# A nanobody at the surface of a helix-turn-helix protein

The surface covered by this nanobody consisted mostly of loops, together with a small part of a helix and a short strand near the target's C terminus. It presented aromatic and proline rings among polar and acidic side chains. The target was a helix-turn-helix domain-containing protein from Enterobacterales, and the binder was a VHH domain of 119 residues. Every structure here was predicted, and every binding outcome was inferred from those predictions without measurement.

Target sequence: MTTSYKNITEKAVRSIGSVSAVARKFNFKSSQSVANWIIRNRVPSERVIKLCEFGGWNVTPHELRPDLHPTPTSGIPVQDIPRAQRESE

Starting nanobody: QLQLVESGGGLVQPGGSLRLSCEASGSISSIRFAAWYRQAPGKQRELVAWITSSGRIGYADSVKGRFTISRDNAKNTVYLQMNSLRPEDTAIYYCAAFTISPGRAILHWGKGTPVTVSS

In silico complex, binder last:
Amino acid sequence: MTTSYKNITEKAVRSIGSVSAVARKFNFKSSQSVANWIIRNRVPSERVIKLCEFGGWNVTPHELRPDLHPTPTSGIPVQDIPRAQRESE
Amino acid sequence: QLQLVESGGGLVQPGGSLRLSCEASGSISSIRFAAWYRQAPGKQRELVAWITSSGRIGYADSVKGRFTISRDNAKNTVYLQMNSLRPEDTAIYYCAAFTISPGRAILHWGKGTPVTVSS
């Protein structure tokens, strides 16, 4: 048997925990908003980065909303491009 | 430790082709995507092409239709086929790999391979 998700939004939520646990992390009064994100497979733009961060980037903003995050590192606090110690050597 | 080694750069005439290779070794299991960046003198490094562990591919608009990224998982190698090269493609090309550790996303860099497109 294999575990599968309804869609990428459910994978993002389940990377954190239950629908209710995710709602608590966002301080929502009920889990209905999170459940609706899964049903519609659409996370509101202002919630995307935080949802992915809560899930430890197991799903990235690019994977979750590529229309808003067109590059693979969009919305992720990555280490900067290394500065050359002696770029002019 | 994750190490990335690029090869395949060189001097080529406009309209020519090159294939770059990037071999990954070390702690490769956490790589979420591999990418090619390039940096021309005096300019910022820019993303050229990328491929995720699930096989999604993307390109900068300036190279779409001319460059092709691919991967050979058996060799832990990512390729960039560059066709119809132009003088503006002249740059140092860097392989990059994105990994996730607890609470932290890290973009690892190779040393770069220079590409010069000149008549």
């Amino acid at each position: 048997m294999t575990t599968s998700y309804k869609n990428i939004t459910e994978k993002a939520v389940r990377s954190i925990g239950s629908v209710s646990a995710v709602a608590r992390k966002f301080n929502f009064k009920s889990s209905q908003s999170v459940a609706n994100w899964i049903i519609r497979n659409r996370v509101p733009s202002e919630r995307v980065i935080k949802l992915c961060e809560f899930g430890g980037w197991n799903v990235t903003p690019h994977e979750l909303r590529p229309d808003l995050h067109p590059t693979p590192t969009s919305g992720i606090p990555v280490q900067d491009i290394p500065r050359a110690q002696r770029e002019s050597e | 430790q994750l190490q990335l080694v690029e090869s395949g750069g060189g001097l080529v005439q406009p309209g020519g082709s090159l294939r770059l290779s990037c071999e990954a070794s070390g702690s490769i299991s956490s790589i979420r995507f591999a990418a090619w960046y390039r940096q021309a003198p005096g300019k910022q490094r820019e993303l050229v092409a990328w491929i995720t562990s699930s096989g999604r591919i993307g390109y900068a608009d300036s190279v779409k239709g001319r460059f092709t990224i691919s991967r050979d998982n058996a060799k832990n190698t990512v390729y960039l086929q560059m066709n119809s090269l132009r003088p503006e493609d002249t740059a140092i090309y860097y392989c990059a790999a994105f990994t996730i550790s607890p609470g932290r996303a890290i973009l690892h860099w190779g040393k770069g391979t220079p590409v010069t497109v000149s008549s």

Residues are numbered sequentially along each chain, without an antibody numbering scheme. In the starting model, binder R32 in CDR1 formed a salt bridge with target E63 and hydrogen bonds to the backbone of target W57 and N58. Binder F33 and W50 both lay against target P72, while in CDR3, F98 covered target T73, I76 and V78, and I100 rested on target W57. Each candidate carried one substitution and was compared with the incumbent, the best design up to that point.

## 1. I106H

Versus the incumbent, I106H was predicted to bind about equally well. The isoleucine, in CDR3, had only grazed target Q79, so there was perhaps little to lose. The histidine candidate could not be placed reliably on the target, which left its contacts unknown. The starting design remained the incumbent.

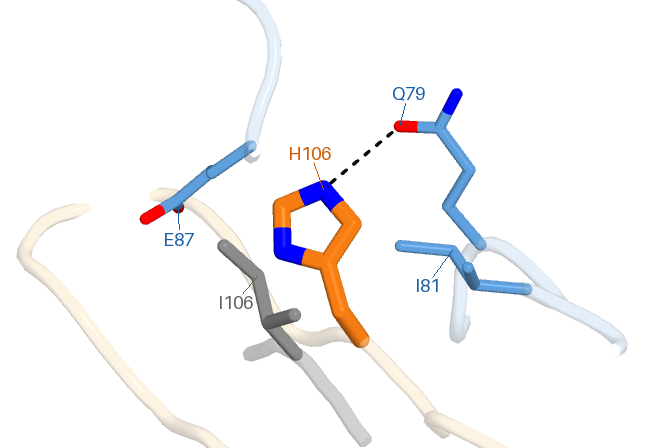
I106H, with the old side chain in gray, the new one in orange, and target Q79, I81 and E87 in blue. Each close-up shows one of several predicted models, with close polar atoms joined by dashes; some don't hold up in repeat predictions, and the text doesn't count them.

## 2. W50V

When W50V was introduced, predicted binding was left essentially unchanged. The CDR2 tryptophan had spanned target H62 and P72, whereas valine reached only P72. The binder also shifted: its L47 left target T71, while its L107 and W109 met target T73 and D80, respectively. These new contacts may have offset the loss of the large ring. The substitution was not retained.

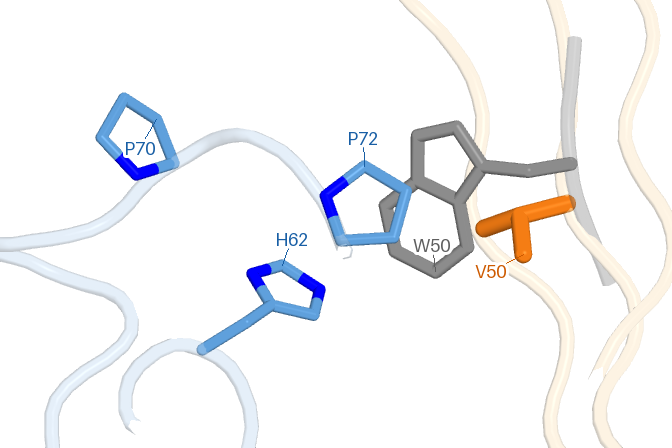
W50V beside target H62, P70 and P72.

## 3. S101T

The predicted consequence of S101T was preserved binding. The CDR3 serine had no consistent partner on the target, and threonine, larger by a methyl group, merely brushed target G56. Although the pose moved, the side chain stayed peripheral, and the incumbent kept its serine.

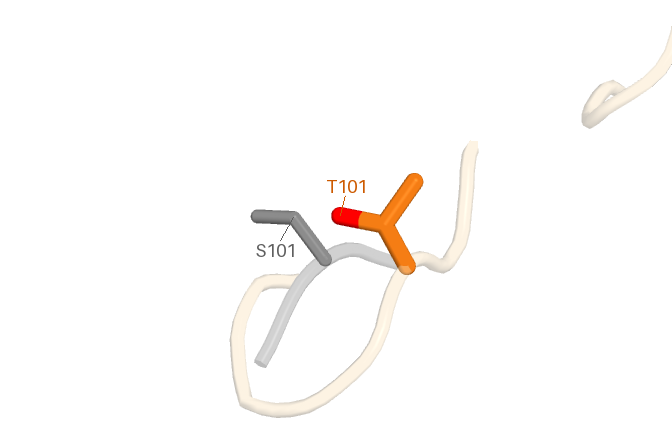
S101T, with no target residue near enough to be drawn.

## 4. I106Y

Here I106Y raised predicted binding. Where isoleucine had scarcely reached target Q79, tyrosine lay against both Q79 and I81, and the neighboring binder residue L107 gained a backbone hydrogen bond with target I81. The broad ring plausibly helped seat CDR3 along the target strand.

Elsewhere, binder W50 traded target H62 for T71, binder R56 took up contact with H62, and binder R104 lost its hydrogen bond to target Q79. This candidate became the incumbent.

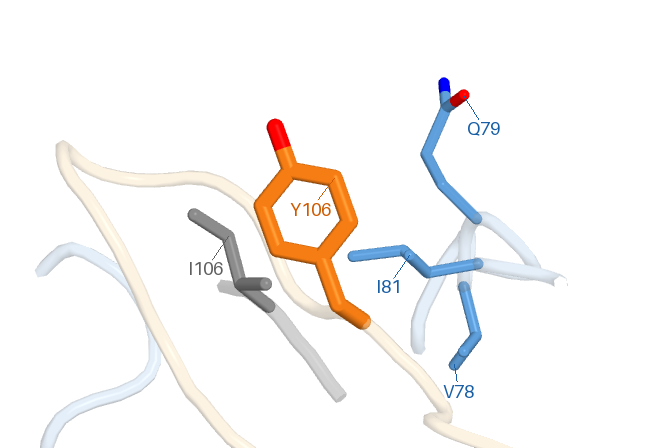
I106Y beside target V78, Q79 and I81.

## 5. L107R

L107R made the nanobody a far better binder in the predictions. Leucine had engaged the target through its main chain, hydrogen bonding with the backbone of Q79 and I81. Arginine kept that pairing, packed against target V78 and formed a salt bridge with target D80. Its chemistry suited the strand, offering an aliphatic stem to the valine and a positive tip to the aspartate.

Binder W50 also returned from target T71 to H62, and binder R104 settled against target P77 and Q79, while binder R56 and F98 lost touch with target H62 and I76, respectively. The new incumbent carried I106Y/L107R.

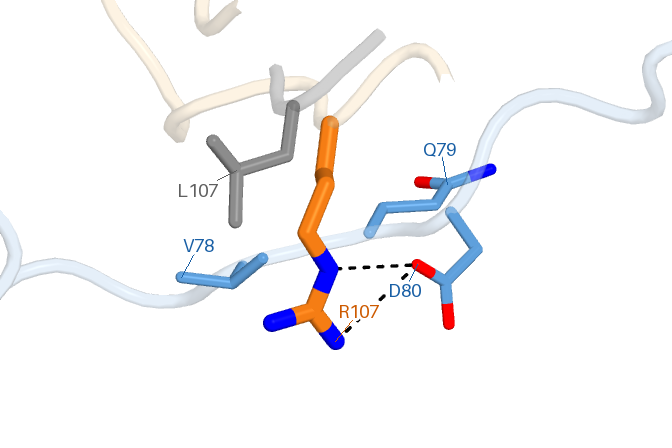
L107R beside target V78, Q79 and D80.

## 6. R107N

For the R107N candidate, computed binding was far weaker than that of the incumbent. Asparagine preserved the backbone pairing and the contact with target V78, but the short, neutral amide could not form the salt bridge with target D80. Binder R104 also lost its packing, and binder A105 its backbone hydrogen bond to target P77. Taken with the leucine result, this suggested that the charge pair supplied much of arginine's advantage. Arginine was kept.

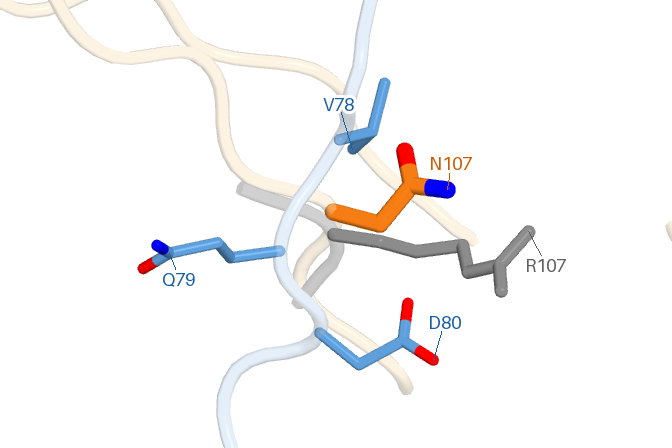
R107N beside target V78, Q79 and D80.

## 7. I100Y

Compared with the incumbent, I100Y was predicted to bind worse. The CDR3 isoleucine had rested on target W57. Tyrosine kept that contact, reached target T60 and I76, and hydrogen bonded to the backbone of target P72, while the backbone of binder S101 gained a bond to W57. The richer contacts did not explain the decline, although accommodating a bulky ring may have carried a cost. The candidate was set aside.

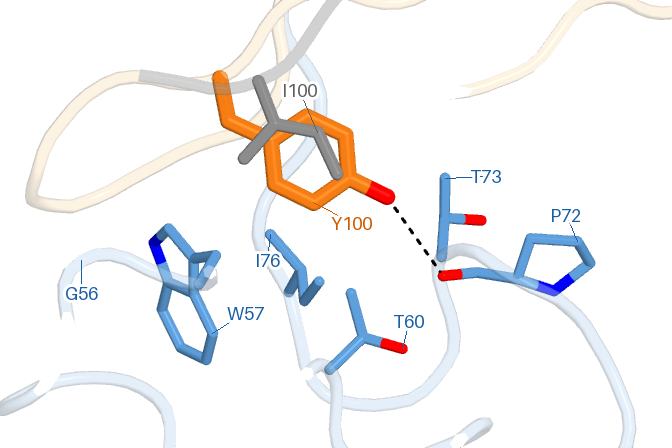
I100Y among target G56, W57, T60, P72, T73 and I76.

## 8. Y106P

When Y106P was introduced, predicted binding was greatly weakened. The substitution removed the ring that had covered target Q79 and I81, and no dependable pose emerged to show what replaced those contacts. Proline restricts the main chain and lacks an amide hydrogen, so it may also have disturbed the adjacent backbone pairing. Tyrosine stayed.

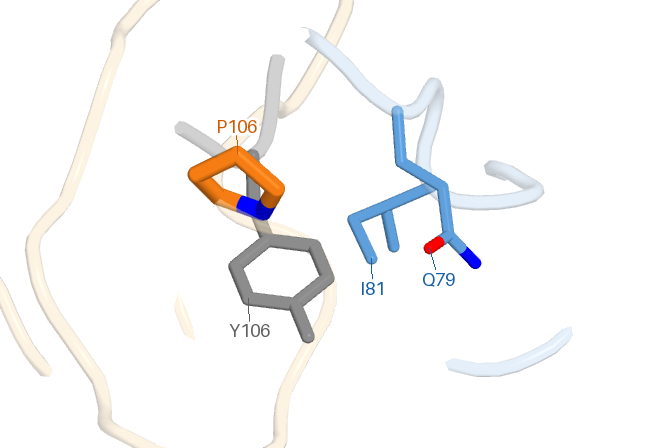
Y106P laid onto the earlier design's pose, beside target Q79 and I81.

## 9. I100V

The computed consequence of I100V was weakened binding. Valine still touched target W57, as isoleucine had, so no missing partner accounted for the result. With one carbon fewer, it may have filled the space less completely. Since the larger tyrosine had also fared worse, the site appeared to prefer the size and shape of isoleucine, which was retained.

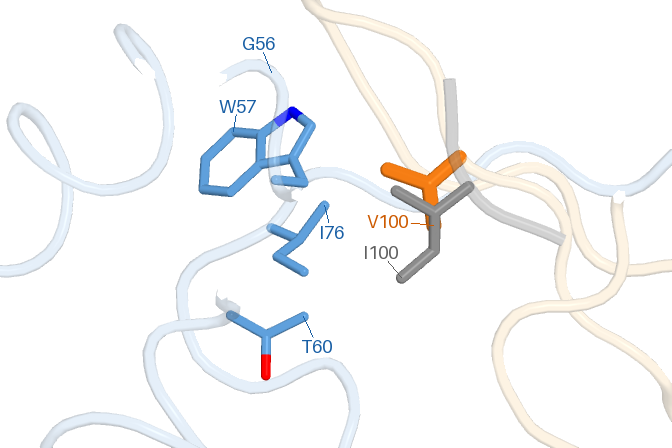
I100V beside target G56, W57, T60 and I76.

## 10. A105G

Here A105G lowered predicted binding. Alanine and glycine made the same backbone hydrogen bonds from CDR3 to target P77 and Q79, so the contacts alone gave no reason. One possibility was that glycine's greater freedom made this segment costlier to order against the target. The incumbent was unchanged.

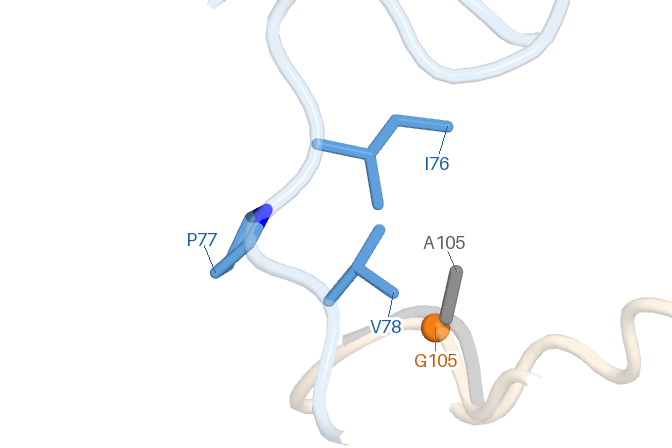
A105G beside target I76, P77 and V78.

## 11. F33E

F33E made the modelled nanobody bind far worse. The CDR1 phenylalanine had covered target P72 and T73. Glutamate retained only P72, and binder R104 lost contact with target Q79. Aromatic rings pack well against proline, whereas a carboxylate is costly to withdraw from water without a compensating partner, which probably contributed to the loss. Phenylalanine was kept.

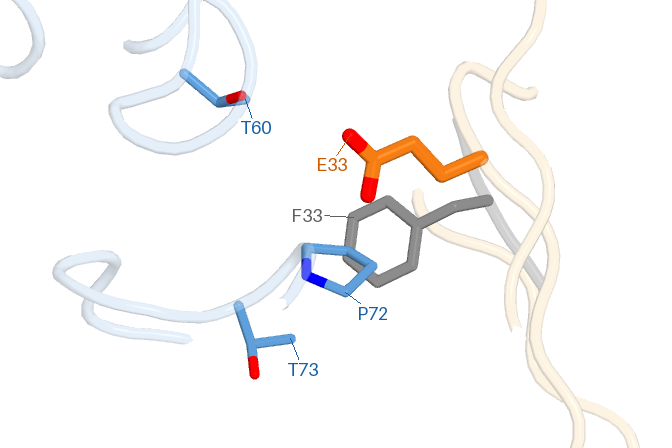
F33E beside target T60, P72 and T73.

## 12. R104G

For the R104G candidate, predicted binding was stronger than that of the incumbent. The CDR3 arginine had lain against target P77 and Q79, while glycine only skimmed target W57, I76 and P77. Binder R32 also lost its hydrogen bond to the backbone of target W57.

These diminished contacts did not explain the gain. Glycine may have relieved crowding or allowed the loop to turn more easily into its pairing with the target. The incumbent now carried R104G/I106Y/L107R.

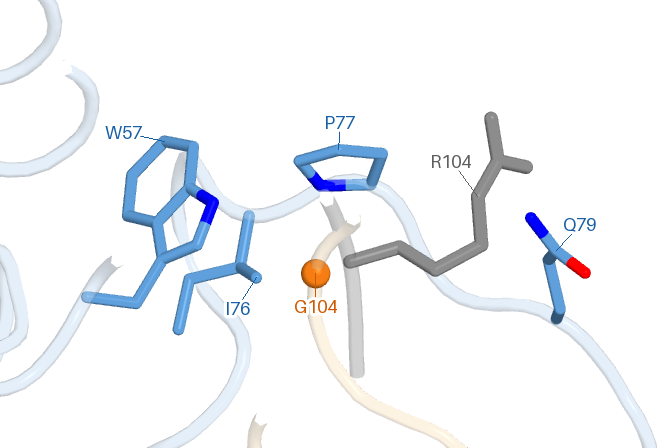
R104G beside target W57, I76, P77 and Q79.

## 13. R32Y

Versus the incumbent, R32Y was expected to bind worse. Arginine had linked CDR1 to target E63 through a salt bridge and to the backbone of target N58 through a hydrogen bond. Tyrosine instead packed against target T60 and P72, hydrogen bonding to the former and to the backbone of the latter. These neutral interactions apparently did not repay what was lost, and arginine remained.

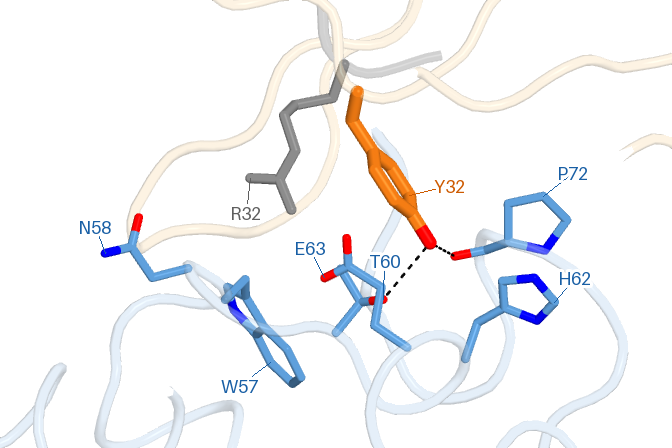
R32Y among target W57, N58, T60, H62, E63 and P72.

## 14. S101G

Introducing S101G left computed binding essentially unchanged. Serine and glycine alike made only glancing contact with target G56 and W57. The backbone of binder G103 gained a hydrogen bond to target Q79 as that of binder P102 lost its bond to target W57, an exchange that may have balanced out. The substitution was not carried forward.

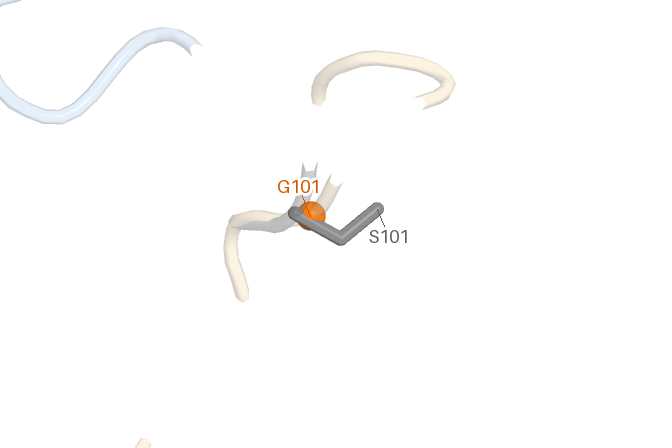
S101G, with no target residue close enough to appear.

## 15. W50M

The predicted consequence of W50M was greatly weakened binding. Methionine held on to target P72 but lost target H62, while binder R32 regained its hydrogen bond to the backbone of target W57.

Valine had also lost H62, yet without a penalty, so that contact alone could not explain the result. The valine candidate had arisen from the starting design and had shifted to find other contacts. The value of tryptophan may therefore have depended on the surrounding interface. The incumbent kept W50.

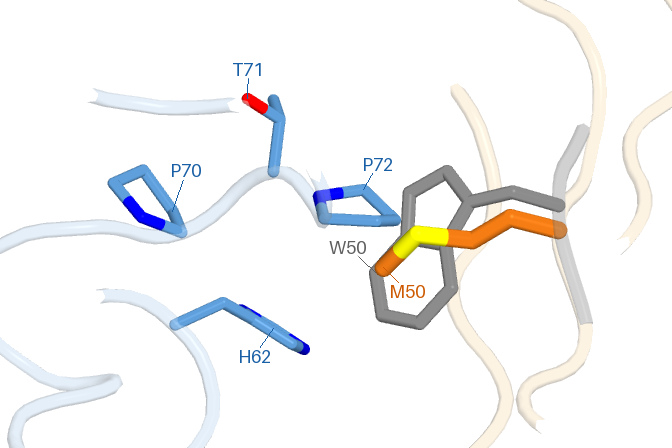
W50M beside target H62, P70, T71 and P72.

## 16. F33E

Here F33E, now in the incumbent carrying G104, sharply lowered predicted binding. As before, glutamate touched target P72 but gave up phenylalanine's contact with target T73. This time no contact was lost elsewhere, which strengthened the inference that the penalty arose locally, from replacing an aromatic face with a charge. Phenylalanine again stayed.

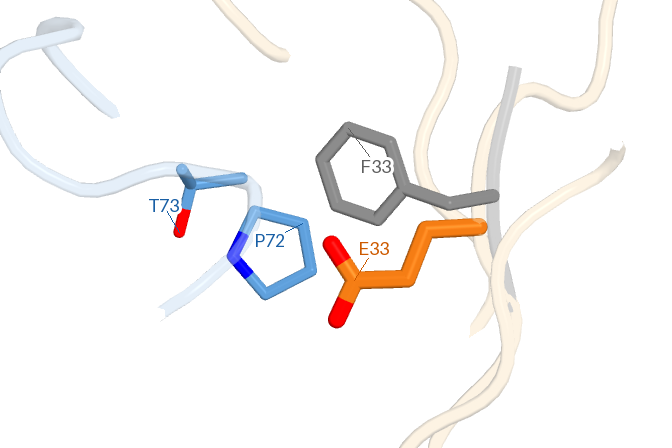
F33E beside target P72 and T73.

## 17. G103A

G103A made no appreciable difference to the nanobody's predicted binding. Both glycine and alanine lay at the fringe of target W57 and P77. This part of CDR3 seemed to have room for a methyl group but little use for it, and the incumbent stood.

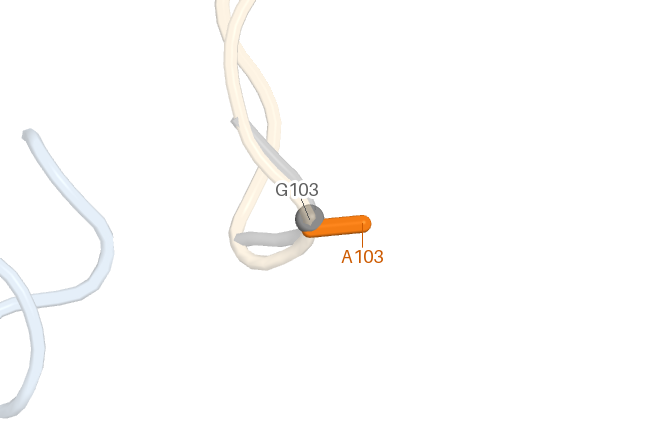
G103A, with no target residue near enough to be shown.

## The resulting design

The best design overall was candidate 12, which carried R104G/I106Y/L107R, all in CDR3. Its interface was modelled with confidence, and it was predicted to bind far better than the starting nanobody.

Final sequence: QLQLVESGGGLVQPGGSLRLSCEASGSISSIRFAAWYRQAPGKQRELVAWITSSGRIGYADSVKGRFTISRDNAKNTVYLQMNSLRPEDTAIYYCAAFTISPGGAYRHWGKGTPVTVSS

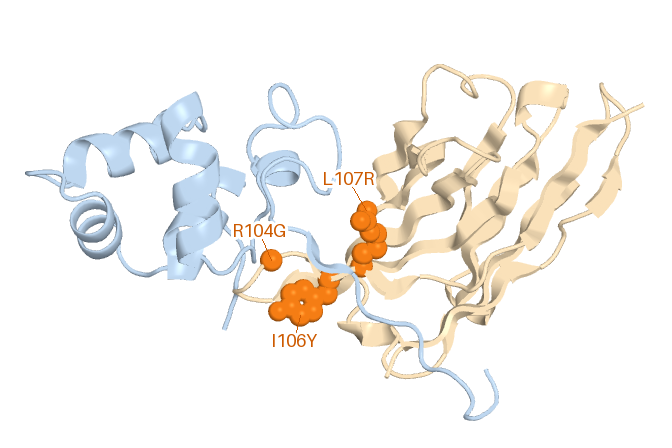
The whole final complex, with the target in pale blue, the binder in pale orange, and side chains that differ from the start as orange spheres.

## What the target asked of a binder

The predictions favored a CDR3 that ran alongside target residues P77 to I81, paired backbone to backbone through binder positions 105 and 107. On that footing they preferred alanine to glycine at 105, a tyrosine at 106 to cover target Q79 and I81, and especially a long, positive arginine at 107 to cross target V78 and reach D80. Just before this segment, glycine served better than arginine at 104.

Across the rest of the site, the models favored an aromatic ring at binder position 33 against target P72 and T73, arginine at 32 opposite target E63, and isoleucine at 100 against target W57. In the final interface they also preferred tryptophan at 50, spanning target H62 and P72. Binder positions 101 and 103 tolerated the small residues tried.

The changes to avoid, on these predictions, were an acid at binder position 33, proline at 106, methionine at 50, loss of the positive charge at 32 or 107, and either a bulkier or a smaller residue at 100. Additional contacts were no assurance of stronger predicted binding, which appeared to depend more on matched charges, close fit and a loop able to follow the target strand.